The surface this nanobody covers, on a cupin type-2 domain-containing protein from Bacillaceae, is a patchwork of strands, loops and a short helix. It offers hydrophobic side chains, a group of glutamates and stretches of accessible backbone.

The target: MEQSKRQHVIGDEHMGYSYELLAKSRFSSVEPTIVHVTPKDQNVRHDPYTHTEDEFIYILQGTIELFYDDDTYEMSQGDTAYFKGSKPHLFVPVDNIGAKVLTIFIENP

The starting nanobody: QVQLQESGGGLVQAGGSLRLSCAASGSIPDINMRTWYRQAPGKQREWVATMMFGGRKMYASSVEGRFTLSRDNAKNTVYLQMNSLKPEDTAVYYCNLRTEDDSYWGQGTQVTVSS

Structure prediction before any mutation:
Amino acid sequence: MEQSKRQHVIGDEHMGYSYELLAKSRFSSVEPTIVHVTPKDQNVRHDPYTHTEDEFIYILQGTIELFYDDDTYEMSQGDTAYFKGSKPHLFVPVDNIGAKVLTIFIENP
Amino acid sequence: QVQLQESGGGLVQAGGSLRLSCAASGSIPDINMRTWYRQAPGKQREWVATMMFGGRKMYASSVEGRFTLSRDNAKNTVYLQMNSLKPEDTAVYYCNLRTEDDSYWGQGTQVTVSS
Repeated sequence: MEQSKRQHVIGDEHMGYSYELLAKSRFSSVEPTIVHVTPKDQNVRHDPYTHTEDEFIYILQGTIELFYDDDTYEMSQGDTAYFKGSKPHLFVPVDNIGAKVLTIFIENP
Repeated sequence: QVQLQESGGGLVQAGGSLRLSCAASGSIPDINMRTWYRQAPGKQREWVATMMFGGRKMYASSVEGRFTLSRDNAKNTVYLQMNSLKPEDTAVYYCNLRTEDDSYWGQGTQVTVSS
């Protein structure tokens, strides 16, 4: 899918994220997105969240703190992680630039 | 002039259940996100749960396992099933529907959980 044709969903400020959908399939067990993490001075979301899908992430740009299951991990460009979405997690912005995170949601059987 | 209407709120004892509904009065094309927020007196509005375009459901960790999103495509309605309710869940609950360019809000429905 050409970048200019990708759907860019702007979340409200209470989400702390916005999403780019990288694939059109509604029935895929894999959902690739780009999560745009709102800069720290514009981000009000502080609650970790859960979902049933596992998650693979690749930091495309910027730096985040990954909150995951009561631990935190600083991640910068090029870093990756794979984790269970059912554990509380959150991408926390660390500066006033924000971050872009390639995020692949993986539906488990 | 599309309007959203929440319903299903009320007074319930701790441990009880309520089902909130959010219905649009007309057609809203290409809804990407269907979100519930809540706001208790004197507090900031708090995100509760979101259903994404592909059906993926995300929950605040404070409600995980107790609240469940669902939808009825034929009625263009989104639901929030709230089980094992706690006094801390007391708030006005708001429905938000988002498209790429627009955001639609309901007026809110009161949920009160007594101990």

Residues are numbered sequentially along each chain, with no antibody numbering scheme. Every structure and outcome here is computed, and none has been confirmed by experiment.

At the start, the binder's CDR1 lies near the target's Gln7 and Val9, and CDR3 meets Ile10 and Gly11. CDR2 reaches from the target's Tyr19 and Leu21, past Glu31 and Glu53, to the loop around Thr50, with framework residues on either side. Each variant is built on the best design so far and compared with it.

For the binder carrying M33S/R56S, predicted association with the target is strongly disfavored. The binder's Met33, in CDR1, rests against the target's Val9 and Met15, while Arg56, in CDR2, forms a salt bridge with Glu31 and touches Glu53 and Phe105. Serine is probably too short for either job, but the variant cannot be placed reliably enough to check.

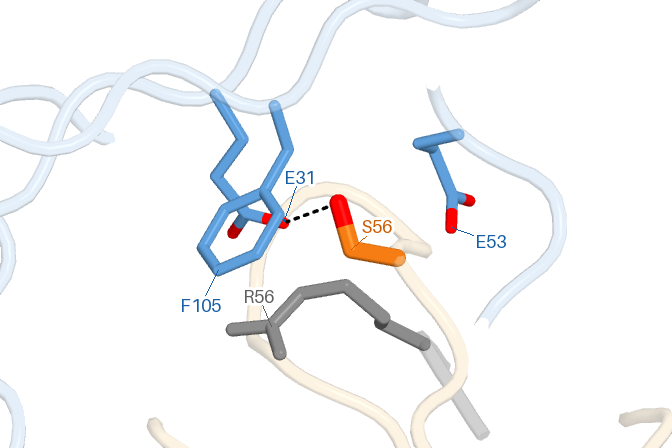
R56S beside the target's Glu31, Glu53 and Phe105, with the old side chain in gray, the new one in orange and target residues in blue. In every panel, a dashed line is a polar contact in that particular model; only those that persist from model to model count as bonds in the text.

Binding-wise, the M33W/M58L variant is predicted to be impaired. The binder's Met58, in CDR2, lies against the target's Tyr49 and His51. Both swaps keep hydrophobic character but replace a flexible chain with a bulkier or branched one. Shape may be the trouble, though the modelled placement is too uncertain to say.

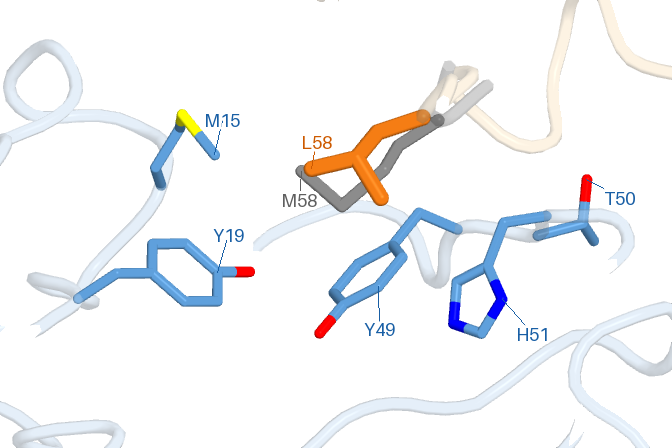
M58L with the target's Met15, Tyr19, Tyr49, Thr50 and His51.

F53L/R56Y makes the nanobody a much poorer binder in the prediction. Leucine removes the CDR2 ring that leans on the target's Leu21, and tyrosine removes the positive charge facing Glu31. Again no dependable binding arrangement emerges, and either swap could be responsible.

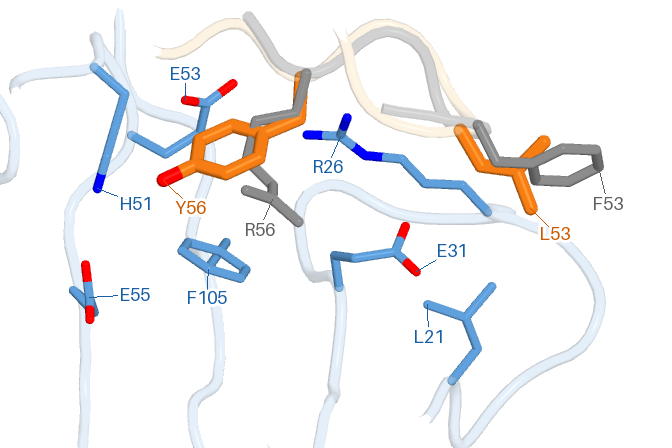
R56Y and F53L with target residues including Leu21, Glu31, Glu53 and Phe105.

R56Y/R98L is expected to lower affinity sharply. Besides the salt bridge from position 56, it gives up the hydrogen bond from CDR3's Arg98 to the backbone of the target's Ile10, which a leucine side chain cannot make. The new contacts are unresolved, and the starting design remains the best so far.

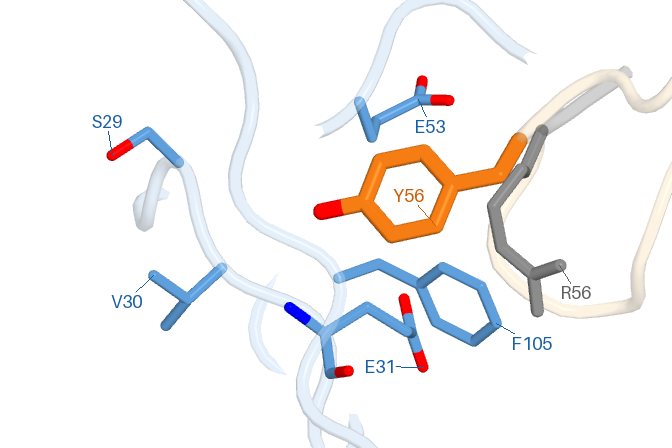
R56Y near the target's Glu31, Glu53 and Phe105.

It would seem from the prediction that I31L/Y59T leaves affinity higher. In CDR1, Ile31 has no consistent partner, whereas Leu31 settles against the target's His8 and Ile10. In CDR2, Thr59 keeps the tyrosine's backbone-to-backbone hydrogen bond with the target's Thr50.

The neighbors adjust too. The binder's Met33 moves from Val9 to Ile10, Glu100 gains a hydrogen bond to His8, and Asn32 lets go of Gln7 and Val9. A better fit along this strand is a plausible explanation, although neither swap is tested alone. Both are carried forward.

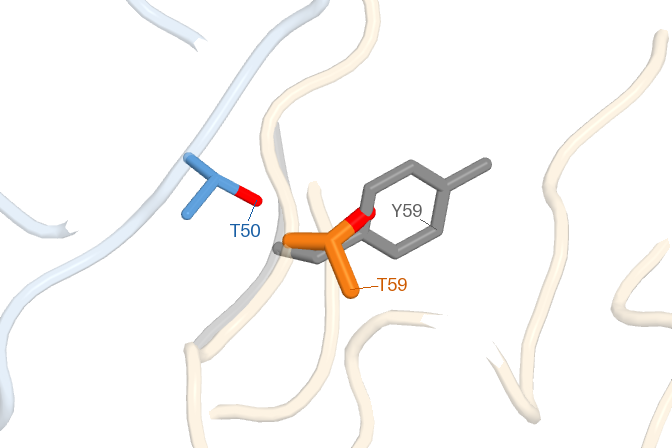
Y59T next to the target's Thr50.

With F53S/R98P, modelled association is disfavored. In the best design so far, the binder's Arg98 touches Ile10, hydrogen bonds to the Gly11 backbone and forms a salt bridge with Glu13. Proline offers only a nonpolar contact with Val9, and Ser53 gives up Leu21 to graze Ser25. The binder shifts, and its Met52 loses the target's Tyr19, so the cost seems to spread beyond the swapped sites.

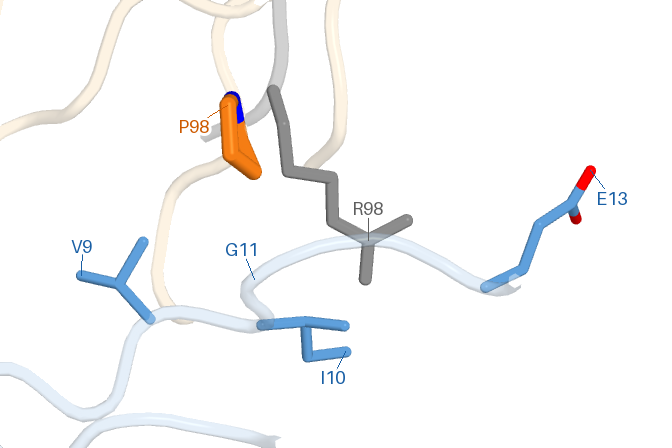
R98P with the target's Val9, Ile10, Gly11 and Glu13.

Predicted binding for the L31M/F53L/T99V variant is severely impaired. It alters the leucine against the target's His8 and Ile10, the ring against Leu21, and a CDR3 threonine that only brushes Ile10. The swaps look conservative, yet the binder finds no clear placement, leaving no new contacts to explain the drop.

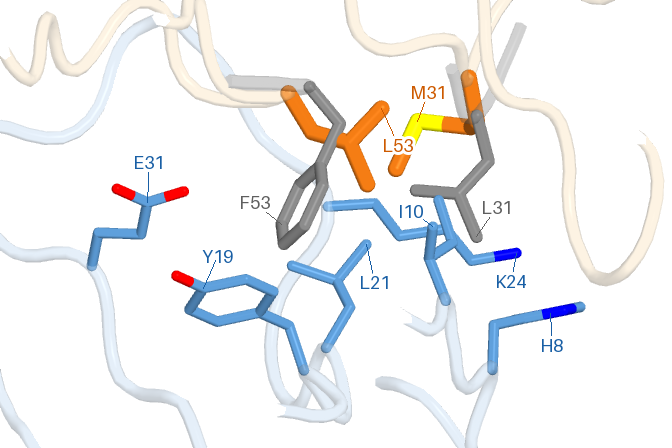
L31M and F53L, laid onto the earlier design's pose, with target residues including His8, Ile10 and Leu21.

G54V/R56F is modelled as a far poorer binder. In CDR2, Gly54 has no regular contact, while Val54 presses against the target's Glu31. Phe56 still reaches Glu31, Glu53 and Phe105, but without the salt bridge. Crowding carboxylates with bulky nonpolar groups is probably costly, and losing glycine may also strain the loop.

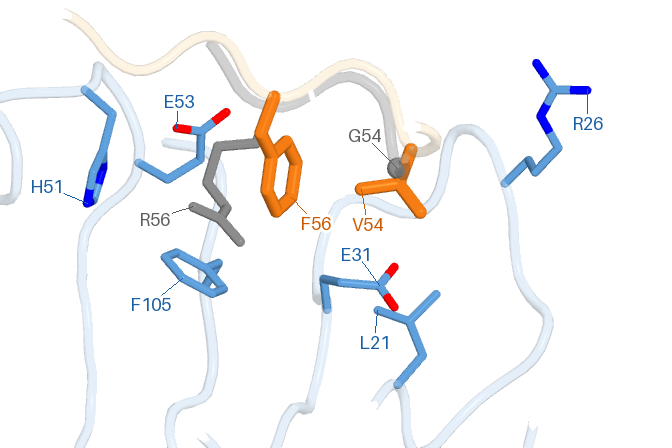
R56F and G54V with target residues including Glu31, Glu53 and Phe105.

F53V/K57P/T59G, all in CDR2, is expected to reduce affinity. Val53 still touches the target's Leu21, Pro57 is as peripheral as the lysine was, and Gly59 keeps the backbone bond to Thr50. The contacts explain little here. A smaller side chain at 53 or altered loop flexibility might be involved.

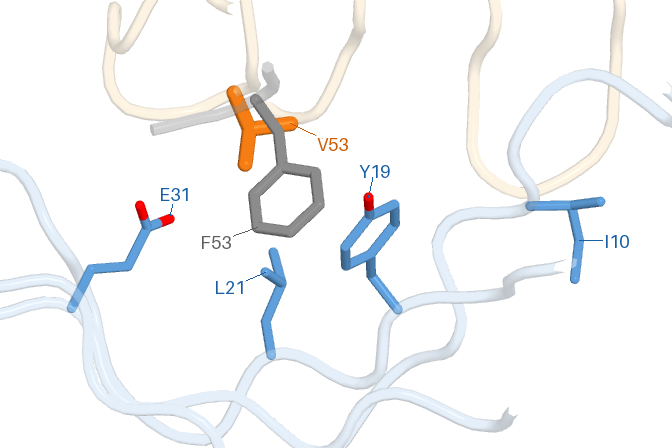
F53V with the target's Ile10, Tyr19, Leu21 and Glu31.

F53Q/T59Q appears to leave predicted affinity about where it was. Gln53 loses the contact with the target's Leu21. Gln59 keeps the backbone pairing with Thr50 and adds further hydrogen bonding to that residue, so a gain may be offsetting a loss. The I31L/Y59T design stays in place.

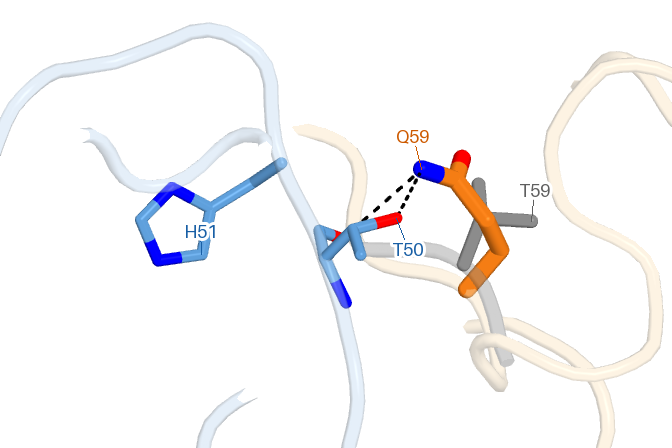
T59Q beside the target's Thr50 and His51.

For F53N/K57E, computed association is disfavored. Asn53 also loses the target's Leu21, this time with no extra bonding at 59. Glu57 merely skims Thr50 and His51, as the lysine does, but brings negative charge toward an acidic region. The binder's Leu31 and Glu100 also lose interactions with His8, while other contacts appear around Val9, so the cause is hard to isolate.

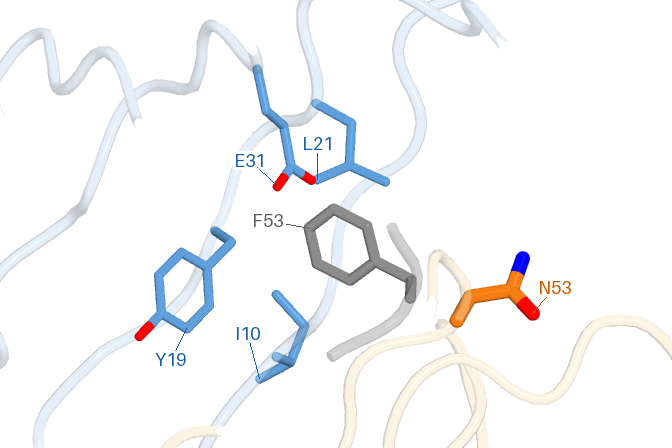
F53N with the target's Ile10, Tyr19, Leu21 and Glu31.

Binding of the N32Y/R56V variant is predicted to be essentially unchanged, and it is not kept. Asn32 is marginal by now, and Tyr32 finds no lasting partner. Val56 drops the salt bridge but nestles against the target's Glu31, His51, Glu53 and Phe105. The binder's Gly54 backbone picks up a hydrogen bond to Glu31, and Met52 reaches Phe105. Arg56 is therefore replaceable, perhaps when a compact residue lets its neighbors compensate.

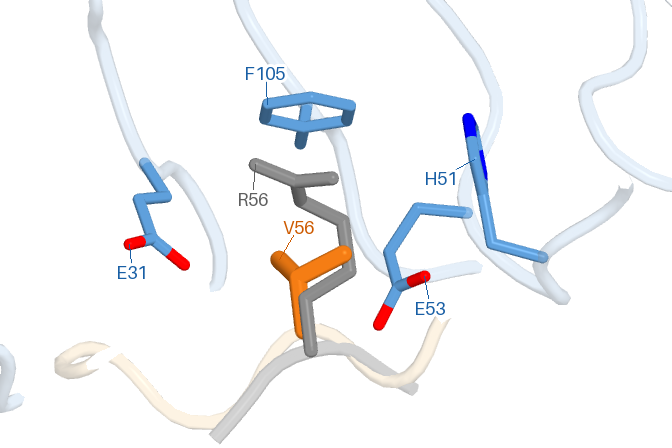
R56V among the target's Glu31, His51, Glu53 and Phe105.

P29S/M52R/R98S makes the nanobody a better predicted binder. The clearest change is in CDR2, where Met52 touches the target's Tyr19 but Arg52 forms salt bridges with Glu31 and Glu53 and lies along Phe105. The binder's Arg56 also gains salt bridges with Glu53 and Glu107.

Position 29 in CDR1 makes no stable contact either way, and Ser98 trades the arginine's polar interactions for a simple contact with Gly11. Better charge matching at the glutamates likely outweighs that loss, though the swaps are not separated. All three are carried forward.

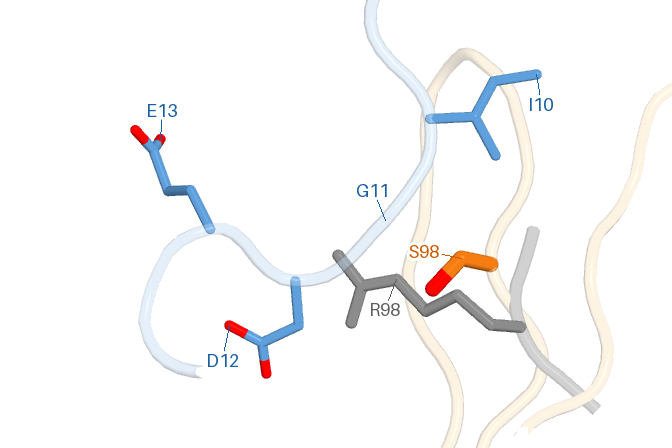
R98S with the target's Ile10, Gly11, Asp12 and Glu13.

N32Q/T59Y is expected to weaken binding. Gln32 only just reaches the target's Ile10, and the restored Tyr59 makes the same backbone bond to Thr50 as threonine. The binder's Leu31 loses a contact with Lys24, but little else accounts for the decline. The result is consistent with threonine suiting position 59 better than tyrosine, without proving it.

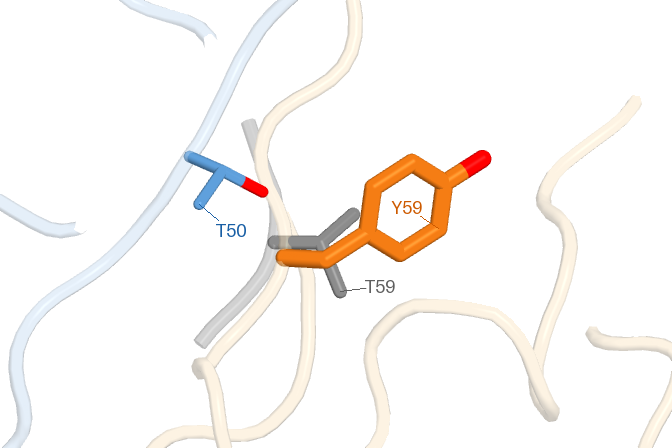
T59Y next to the target's Thr50.

D30Y/S98Q would seem to leave modelled affinity much lower. In CDR1, Tyr30 meets the target's Arg26 where the aspartate has no steady partner, and Gln98 touches Ile10 as well as Gly11. Meanwhile, the binder's Arg52 loses its salt bridge with Glu53. The added bulk may nudge the binder away from a more valuable interaction, and removing a negative charge near Arg26 may hurt too.

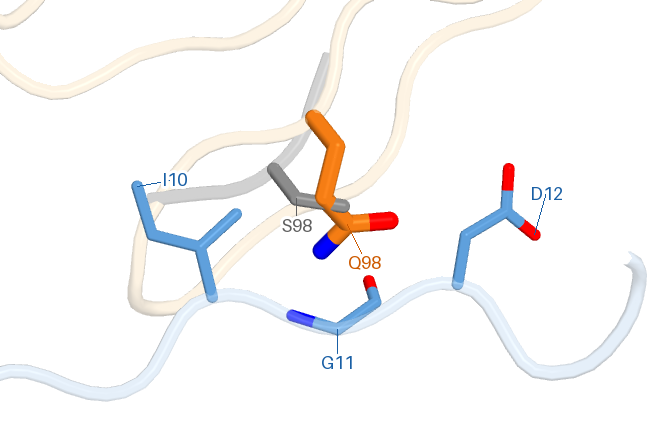
S98Q with the target's Ile10, Gly11 and Asp12.

For the binder carrying F53W/R56Q, predicted association is favored. Phe53 touches the target's Leu21 and Lys24, whereas the larger Trp53 spreads across Ile10, Tyr19, Leu21, Glu31 and Thr33. Gln56 surrenders the arginine's salt bridges and its hydrogen bond to the Ser28 backbone, keeping only a contact with Glu53. The broader aromatic surface plausibly pays for this, especially with Arg52 still pairing with Glu53. Both swaps are kept.

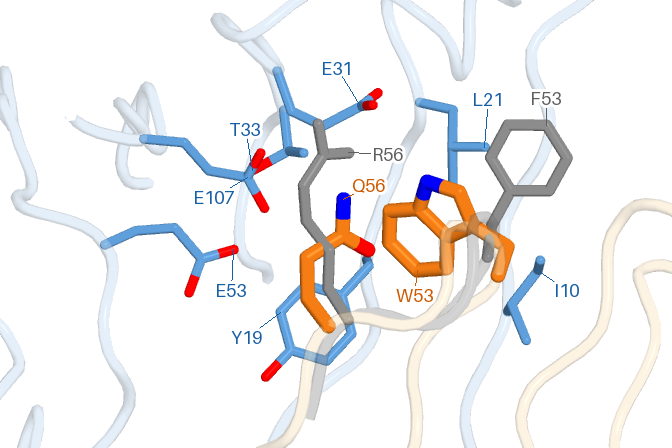
F53W and R56Q with the target's Ile10, Tyr19, Leu21, Glu31, Thr33, Glu53 and Glu107.

That makes P29S/I31L/M52R/F53W/R56Q/Y59T/R98S the best design overall. It is predicted to bind far better than the start, with moderate confidence in the modelled interface.

Its sequence: QVQLQESGGGLVQAGGSLRLSCAASGSISDLNMRTWYRQAPGKQREWVATMRWGGQKMTASSVEGRFTLSRDNAKNTVYLQMNSLKPEDTAVYYCNLSTEDDSYWGQGTQVTVSS

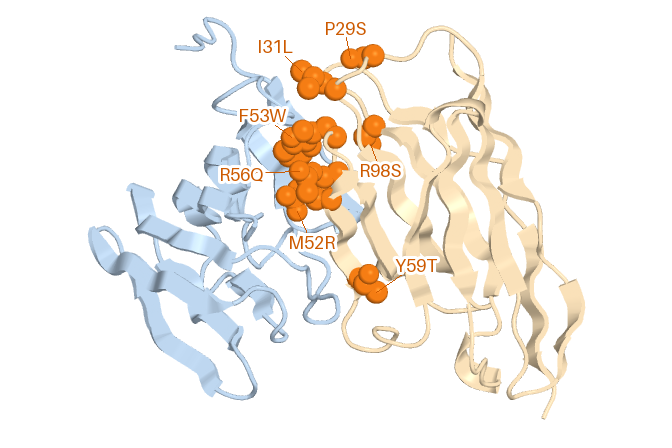
The whole final complex, with the target in pale blue, the binder in pale orange and side chains that differ from the start as orange spheres.

So what does this target want? Since the swaps come in groups, single positions are a matter of inference, but the predictions favor broad hydrophobic cover over the target's Ile10, Tyr19 and Leu21. Tryptophan at binder position 53 provides it, helped by Leu31 and Met33. They also favor an arginine facing the target's Glu31 and Glu53, supplied in the end from position 52. Position 56 can then be a neutral glutamine.

Along the target's Pro48 to His51 loop, the favored design pairs backbone to backbone through Thr59 and Ser61, with Met58 against Tyr49 and His51. Elsewhere it keeps a small serine at 98, Tyr37 bonded to the target's Asp12, and acidic residues at 30, 100 and 101 facing the target's Arg26 and Arg6.

The predictions argue against aromatic rings at 56, replacing Met33 with serine or tryptophan, and adding bulk at 30 and 98 together. Shrinking position 53 never accompanies a gain. Above all, they caution against adding contacts that cost the binder its pairing with the target's glutamates.